Stepwise substitutions in a minibinder against a bacterial peroxiredoxin

The target is a bacterial thioredoxin-dependent peroxiredoxin.

Target sequence: MTGKPDSTRARPKPGDDAPSFDAATTTGERVALAGFRGRKLVLYFYPRDDTPGCTAQACSLRDHNADIAARGAAILGVSAQDAASHRRFTRKHALNFPLIADTDRSVGRAYGVLGSGLFGVARSLLGAYERVTFVIDEHGKIAHVIDHPDTRRHGDEVLRCL

Starting binder: SELEKEEEKEYGPDEISFNDVEDAMDDLKAVLKLLVKLAKKGMSKRMRALFRVIIKQFGKWFEKHGMSQKEFDKLVKRILKKLQ

The predicted pose of the binder on its target:
Amino acid sequence: MTGKPDSTRARPKPGDDAPSFDAATTTGERVALAGFRGRKLVLYFYPRDDTPGCTAQACSLRDHNADIAARGAAILGVSAQDAASHRRFTRKHALNFPLIADTDRSVGRAYGVLGSGLFGVARSLLGAYERVTFVIDEHGKIAHVIDHPDTRRHGDEVLRCL
Amino acid sequence: SELEKEEEKEYGPDEISFNDVEDAMDDLKAVLKLLVKLAKKGMSKRMRALFRVIIKQFGKWFEKHGMSQKEFDKLVKRILKKLQ
């Protein structure tokens, strides 16, 4: 069972309470799940800053942020790189939403995106996550899970869930 | 090798893979980049065995997605040559 316990059984499904978190962002503010009560949250996990797929995904979300906000949702990105890396990624691509610096991997673990087996080991060595997006409703419940994001059209995918 | 077999037993088969070929390729390149970096600093036999089994697992993933083992081996060599 060593290949399975960290991700598949712990990953939240639609209808579940979203796992709590309290973490630092690129803006220097701390964010907690409880602070989004009354608002929808697009919580997306991405492998690493500055890869082509992660760039495309972040840029798509950036470009759709106004529409997402009009639907009552905030965007919050999560990867294990530190705040300095996230600030560079944010500036380079003019991102307009915060990124959690999940350096101890606690948020990723809670959401079951670390992976397992040899690919999980590889991700641990790289500080990387699986690419998964959770849409969390105003009550803190998982409304949608997008576990095969189309990175270049991800903003549209998210809007269809809102 | 015996070390490779030990590492494969320790971590078991993967349940979760990659979203698409682009993510798999990005992670493969990142693994190889880390390998080159650590190899310059000196690596234990166990760490070298771990990287070998990780790369072998990428080969299995790419084979399921249409890349022969020979094509994968050439890809890895090309990436390593560029990094060195």
């Amino acid at each position: 069972m060593t290949g399975k316990p960290d991700s598949t059984r712990a990953r939240p499904k639609p209808g579940d309470d979203a796992p709590s978190f309290d973490a630092a962002t690129t803006t220097g503010e701390r964010v907690a799940l409880a602070g989004f009560r009354g608002r929808k949250l697009v919580l997306y996990f991405y492998p690493r800053d500055d890869t082509p797929g992660c760039t495309a995904q972040a840029c798509s979300l950036r470009d759709h942020n106004a529409d997402i906000a009009a639907r009552g949702a905030a965007i919050l990105g999560v990867s294990a790189q530190d705040a300095a890396s996230h600030r560079r990624f944010t500036r380079k691509h003019a991102l307009n939403f915060p990124l959690i610096a999940d350096t101890d991997r606690s948020v990723g673990r809670a959401y079951g995106v670390l992976g397992s087996g040899l690919f999980g080991v590889a991700r641990s060595l790289l500080g990387a996550y699986e690419r998964v997006t959770f849409v969390i409703d105003e009550h803190g419940k998982i409304a949608h899970v997008i576990d095969h994001p189309d990175t270049r059209r991800h903003g549209d995918e998210v809007l269809r869930c809102l | 090798s015996e070390l490779e077999k030990e590492e494969e037993k320790e971590y078991g088969p993967d349940e979760i893979s990659f979203n698409d070929v682009e993510d798999a390729m990005d992670d493969l390149k990142a693994v190889l980049k880390l390998l080159v970096k650590l190899a310059k600093k000196g690596m234990s036999k166990r760490m070298r065995a771990l990287f070998r089994v990780i790369i072998k697992q990428f080969g299995k993933w790419f084979e399921k997605h249409g890349m022969s083992q020979k094509e994968f081996d050439k890809l890895v060599k090309r990436i390593l040559k560029k990094l060195q």

All structures and binding effects here come from computation, not measurement.

1. The first step changes binder tyrosine 11 to phenylalanine and glutamate 22 to isoleucine. Tyr11 rests against target Gly117, Leu118 and Val121, while Glu22 forms a salt bridge with target Arg152. The pair renders the binder far less potent in the prediction, so the starting design remains the reference. No reliable binding arrangement emerges. Losing the salt bridge may matter, but the substitutions cannot be separated.

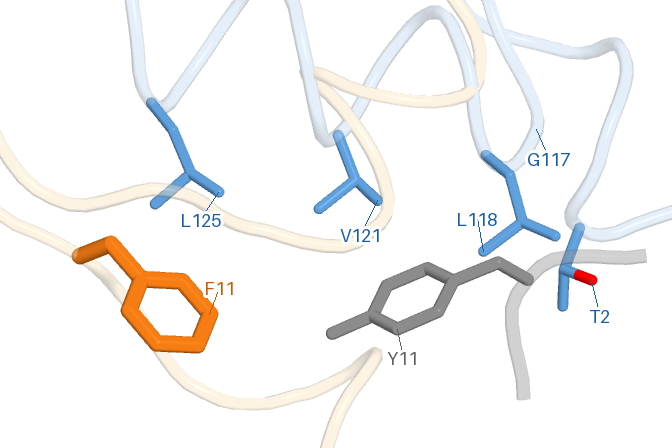
Tyrosine 11 to phenylalanine, overlaid near target Gly117, Leu118 and Val121, with the old side chain gray, the new one orange and target residues blue. Throughout, dashed lines are the polar contacts of just the one model drawn; only those that persist from model to model count as bonds in the text.

2. Next come tyrosine 11 to glutamate and aspartate 27 to proline. Tyr11 has the same neighbors, and Asp27 pairs with target Arg48. This variant is a drop, predicted to bind far worse. Its placement is uncertain, and proline probably disrupts the binder's second helix.

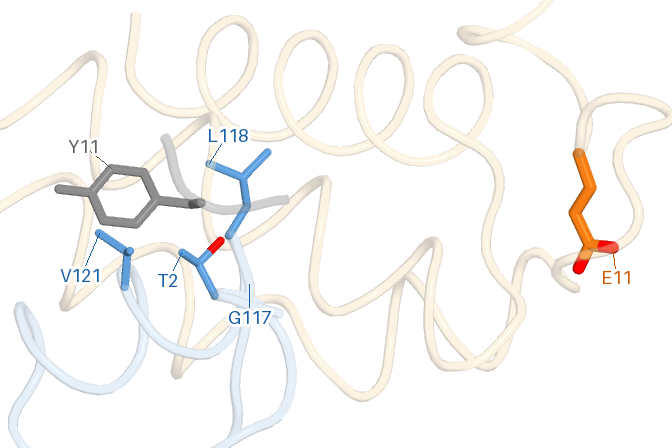
Tyrosine 11 to glutamate, overlaid near target Gly117, Leu118 and Val121.

3. This step combines glutamate 10 to lysine, aspartate 14 to serine and glutamine 57 to glutamate. Glu10 has no lasting partner. Asp14 touches target Gly117 and Phe119 and hydrogen-bonds to the backbone of Leu118 and Phe119, both of which Gln57 contacts. The trio yields a tighter predicted binder, which becomes the reference. Lys10 grazes target Lys4, Ser14 keeps the hydrogen bonds, and Glu57 keeps its neighbors. Such similar contacts don't explain the gain.

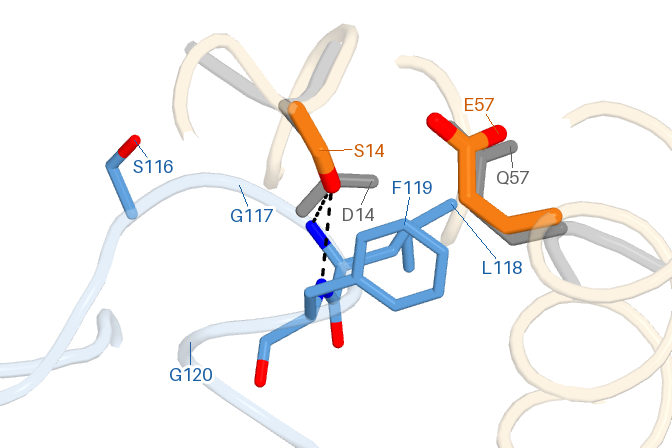
Aspartate 14 to serine and glutamine 57 to glutamate beside target Leu118 and Phe119.

4. Now try serine 14 to aspartate and leucine 34 to valine. Ser14 bonds to the target backbone, and Leu34 leans on target Leu125. When these enter the reference, predicted binding declines, so neither is kept. Asp14 retains the bond to target Leu118 but not Phe119, and Val34 only brushes target Leu126. Valine may be too short here, even though binder Phe51 picks up target Leu125.

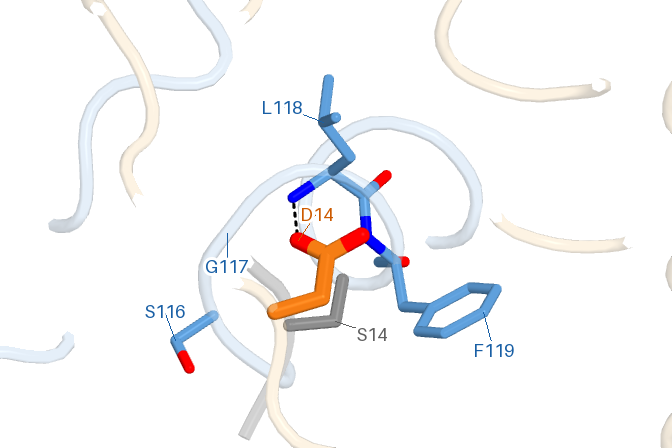
Serine 14 to aspartate beside target Leu118 and Phe119.

5. Serine 14 to aspartate returns, with aspartate 27 to methionine. Ser14 has its backbone bonds, and Asp27 its bridge to target Arg48. The pair renders the binder more potent in the model, making a new reference. Asp14 lies against target Ser116 and Phe119, and Met27 spreads across target Arg123, Leu126 and Ala128. That greasy contact plausibly outweighs the lost polar ones, including binder Glu22's salt bridge. Since Asp14 appears in both steps, Val34 looks the likelier problem in step 4.

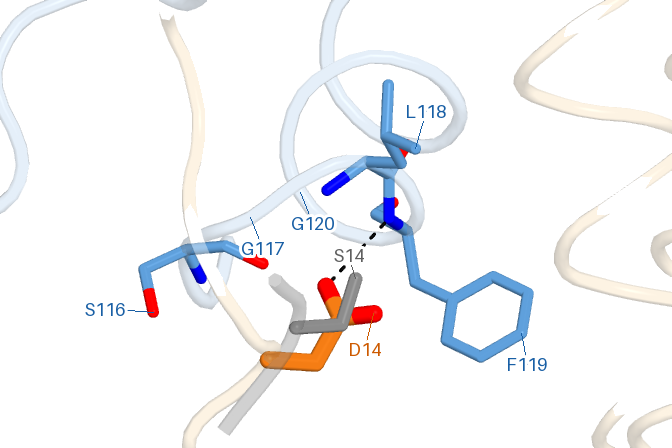
Serine 14 to aspartate beside target Ser116 and Phe119.

6. Here the substitutions are phenylalanine 18 to tyrosine and phenylalanine 58 to valine. Both original rings contact target Phe119. The variant is another drop, with far worse predicted binding. The model cannot place it with confidence. Adding a hydroxyl at one position and removing a ring at the other may spoil the nonpolar pocket around target Phe119.

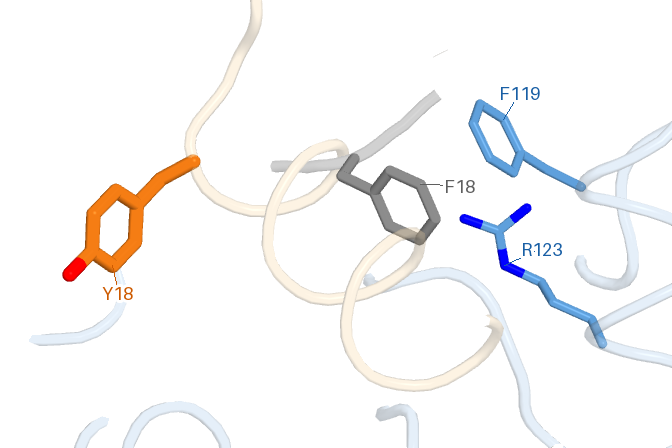
Phenylalanine 18 to tyrosine, overlaid near target Phe119 and Arg123.

7. Take glutamate 7 to arginine with glutamate 22 to aspartate. Glu7 has no regular partner, while Glu22 now touches target Pro52 and bonds to the Gly53 backbone. These yield a binder predicted to be about equivalent to the reference, which stays. The binder shifts: Arg7 and Ile16 meet target His148, while Asp22 and Tyr11 lose their contacts. The gains and losses may cancel.

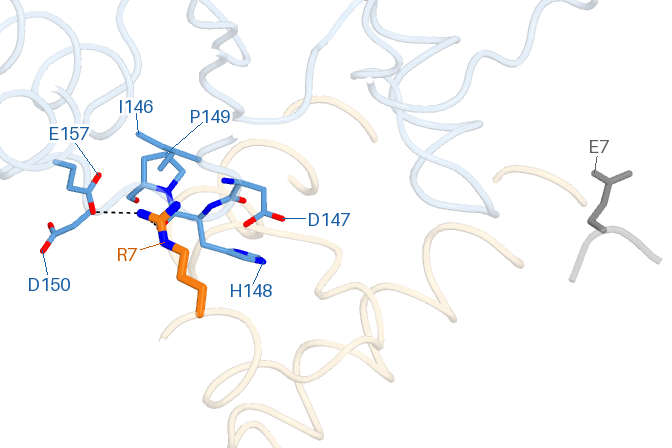
Glutamate 7 to arginine near target His148 and Pro149, with the old binder overlaid.

8. This step pairs glutamate 22 to methionine with valine 53 to phenylalanine. Glu22 sits at target Pro52 and Gly53, and binder Val53 against target Leu118. With both introduced, predicted binding declines sharply, and they are discarded. The binder moves, Met22 finds no partner, and Phe53 only skims target Val121. The ring may be too bulky for valine's place. Tyr11 also disengages, but that was tolerated in step 7.

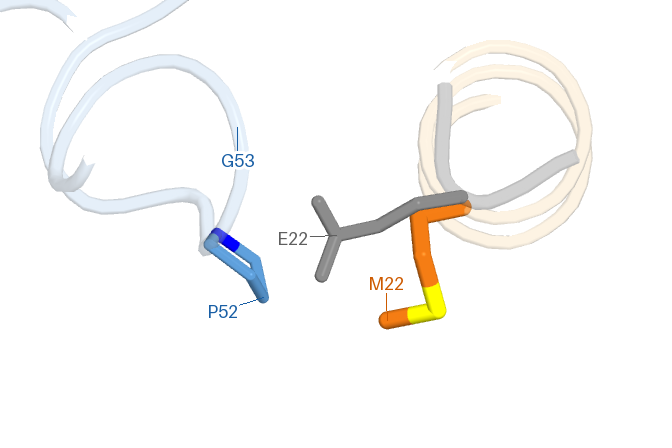
Glutamate 22 to methionine near target Pro52 and Gly53.

9. Next are isoleucine 16 to histidine, glutamate 22 to tryptophan and leucine 50 to serine. Ile16 lightly touches target Arg11, Arg123 and Glu130, Glu22 is as before, and Leu50 covers target Val121. Together they render the binder far less potent by prediction, leaving the reference unchanged. His16 settles against target Glu130, but Trp22 scarcely reaches target Pro52 and Ser50 loses contact. Uncovering target Val121 is a plausible cost.

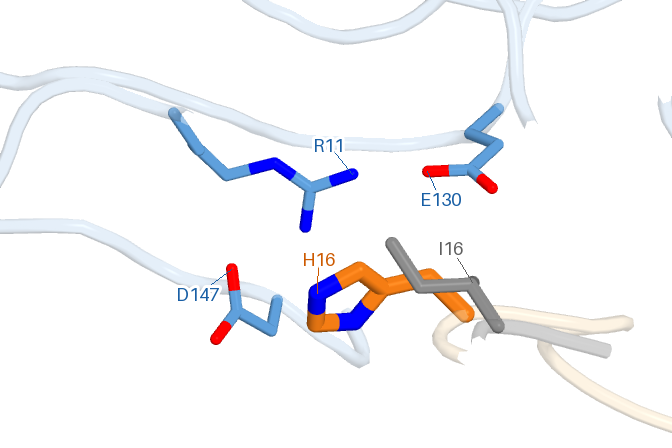
Isoleucine 16 to histidine near target Arg11, Glu130 and Asp147.

10. Now come phenylalanine 18 to isoleucine, asparagine 19 to isoleucine and methionine 27 to arginine. Phe18 contacts target Phe119, Asn19 touches target His148 and bonds to the Pro149 backbone, and Met27 lies across target Arg123, Leu126 and Ala128. This variant is a drop, computed to bind far worse. No dependable complex results. Isoleucine's side chain cannot hydrogen-bond, and Arg27 would bring positive charge toward target Arg123, so either could contribute.

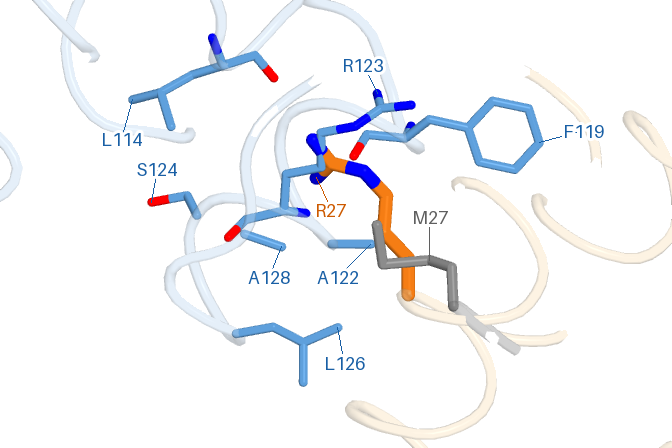
Methionine 27 to arginine, overlaid near target Arg123, Leu126 and Ala128.

11. Consider proline 13 to asparagine with phenylalanine 51 to serine. Pro13 only brushes target Ser116 and Gly117, and Phe51 only brushes target Leu125. The pair yields a much looser predicted binder and is set aside. Neither replacement holds a target contact. Such small losses hardly explain the result, so perhaps the proline shapes the binder's loop or the phenylalanine supports its core.

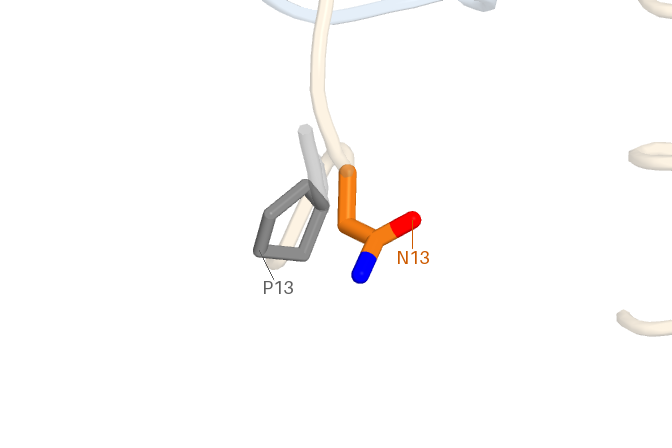
Proline 13 to asparagine, with no target residue near enough to draw.

12. This step makes glutamate 7 to glutamine, aspartate 23 to phenylalanine and aspartate 26 to lysine. Glu7 is unpartnered, Asp23 bridges to target Arg131, and Asp26 touches target Thr51. When these go into the reference, predicted binding falls steeply, so none is retained. The binder's position becomes uncertain. Removing acids that face an arginine-rich surface is a likely cause.

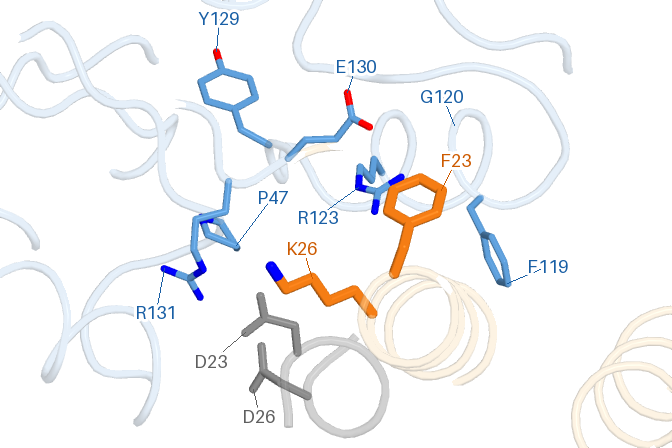
Aspartate 23 to phenylalanine and aspartate 26 to lysine, overlaid near target Arg123 and Arg131.

13. Phenylalanine 18 to isoleucine comes back, alongside glutamate 22 to glutamine. Phe18 meets target Phe119, and Glu22 meets target Pro52 and Gly53. The pair leaves predicted potency about the same, and the reference stands. Ile18 still contacts target Phe119 and Gln22 still reaches target Pro52, though binder Ser17 loses its bond to target Arg123. Position 18 apparently needs no ring, which points toward Ile19 or Arg27 in step 10.

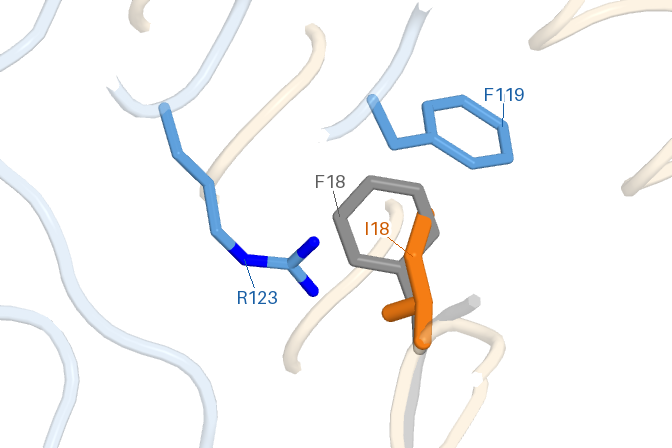
Phenylalanine 18 to isoleucine beside target Phe119 and Arg123.

14. Then come lysine 10 to glutamate and tyrosine 11 to glutamine. Lys10 now has no consistent partner, while Tyr11 rests on target Gly117, Leu118 and Val121. For this variant the prediction is no real gain or loss, so the reference is kept. Neither new residue engages the target. Tyr11 thus seems dispensable here, suggesting that Ile22 and Pro27 did the damage in steps 1 and 2.

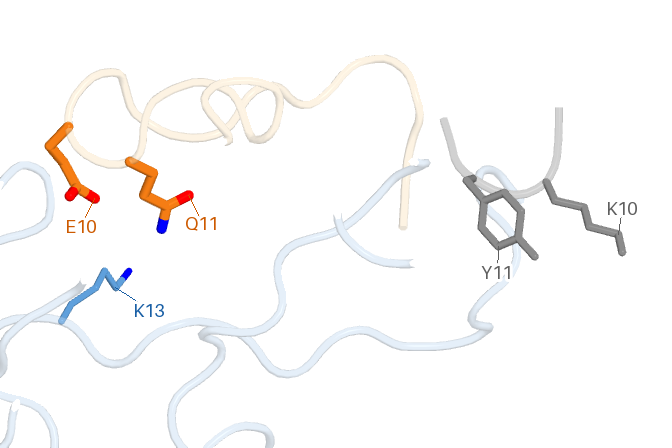
Lysine 10 to glutamate and tyrosine 11 to glutamine near target Lys13, with the old binder overlaid.

15. This step changes isoleucine 16 to lysine and glutamate 57 to glutamine. Ile16 grazes target Arg11, Arg123 and Glu130, and Glu57 lies against target Leu118 and Phe119. The pair yields a tighter predicted binder and becomes the reference. Gln57 keeps those neighbors, and binder Glu22 trades target Pro52 for its old bridge to Arg152. Lys16 approaches target Arg11, normally a repulsive pairing. The restored bridge or a neutral residue beside the nonpolar patch may help, but neither substitution is isolated.

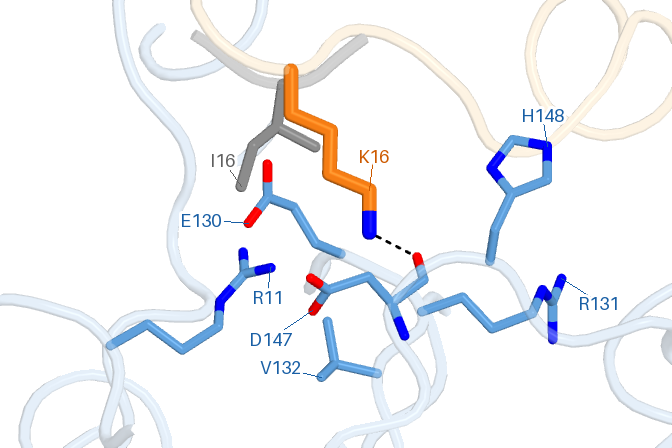
Isoleucine 16 to lysine near target Arg11, Glu130 and Asp147.

The design from step 15 is the best overall. It differs from the start at Lys10, Lys16 and Met27, has a confidently modelled interface, and is predicted to bind far better.

Final binder: SELEKEEEKKYGPDEKSFNDVEDAMDMLKAVLKLLVKLAKKGMSKRMRALFRVIIKQFGKWFEKHGMSQKEFDKLVKRILKKLQ

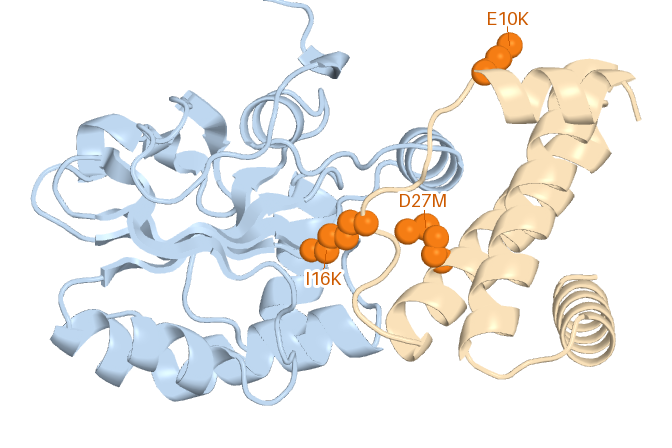
The final complex, with the target pale blue, the binder pale orange and side chains that differ from the start as orange spheres.

The predictions favor nonpolar coverage of target Leu118, Phe119, Val121, Ala122, Leu125 and Leu126. Binder Phe18, Phe58 and Trp61 surround target Phe119, with isoleucine also tolerated at 18. Val53, Leu50 and Ile54 cover target Leu118, Val121 and Ala122 respectively, while Met27, Ala30 and Leu34 cover the Leu125 and Leu126 end.

Around that patch, the favored binder groups are polar: Asp14 at the backbone of target Leu118 and Phe119, Asn19 at the backbone of target Pro149, and Asp23 facing target Arg131. Glu22 faces target Arg152, though aspartate and glutamine are tolerated there. Positions 7, 10 and 11 look more forgiving.

The predictions disfavor shrinking binder residues 34, 50, 51 or 58, replacing Pro13, and enlarging Val53. They also disfavor nonpolar residues at 19, 22 or 23, lysine at 26, and proline or arginine at 27. Each warning comes from combined substitutions, so it remains an inference.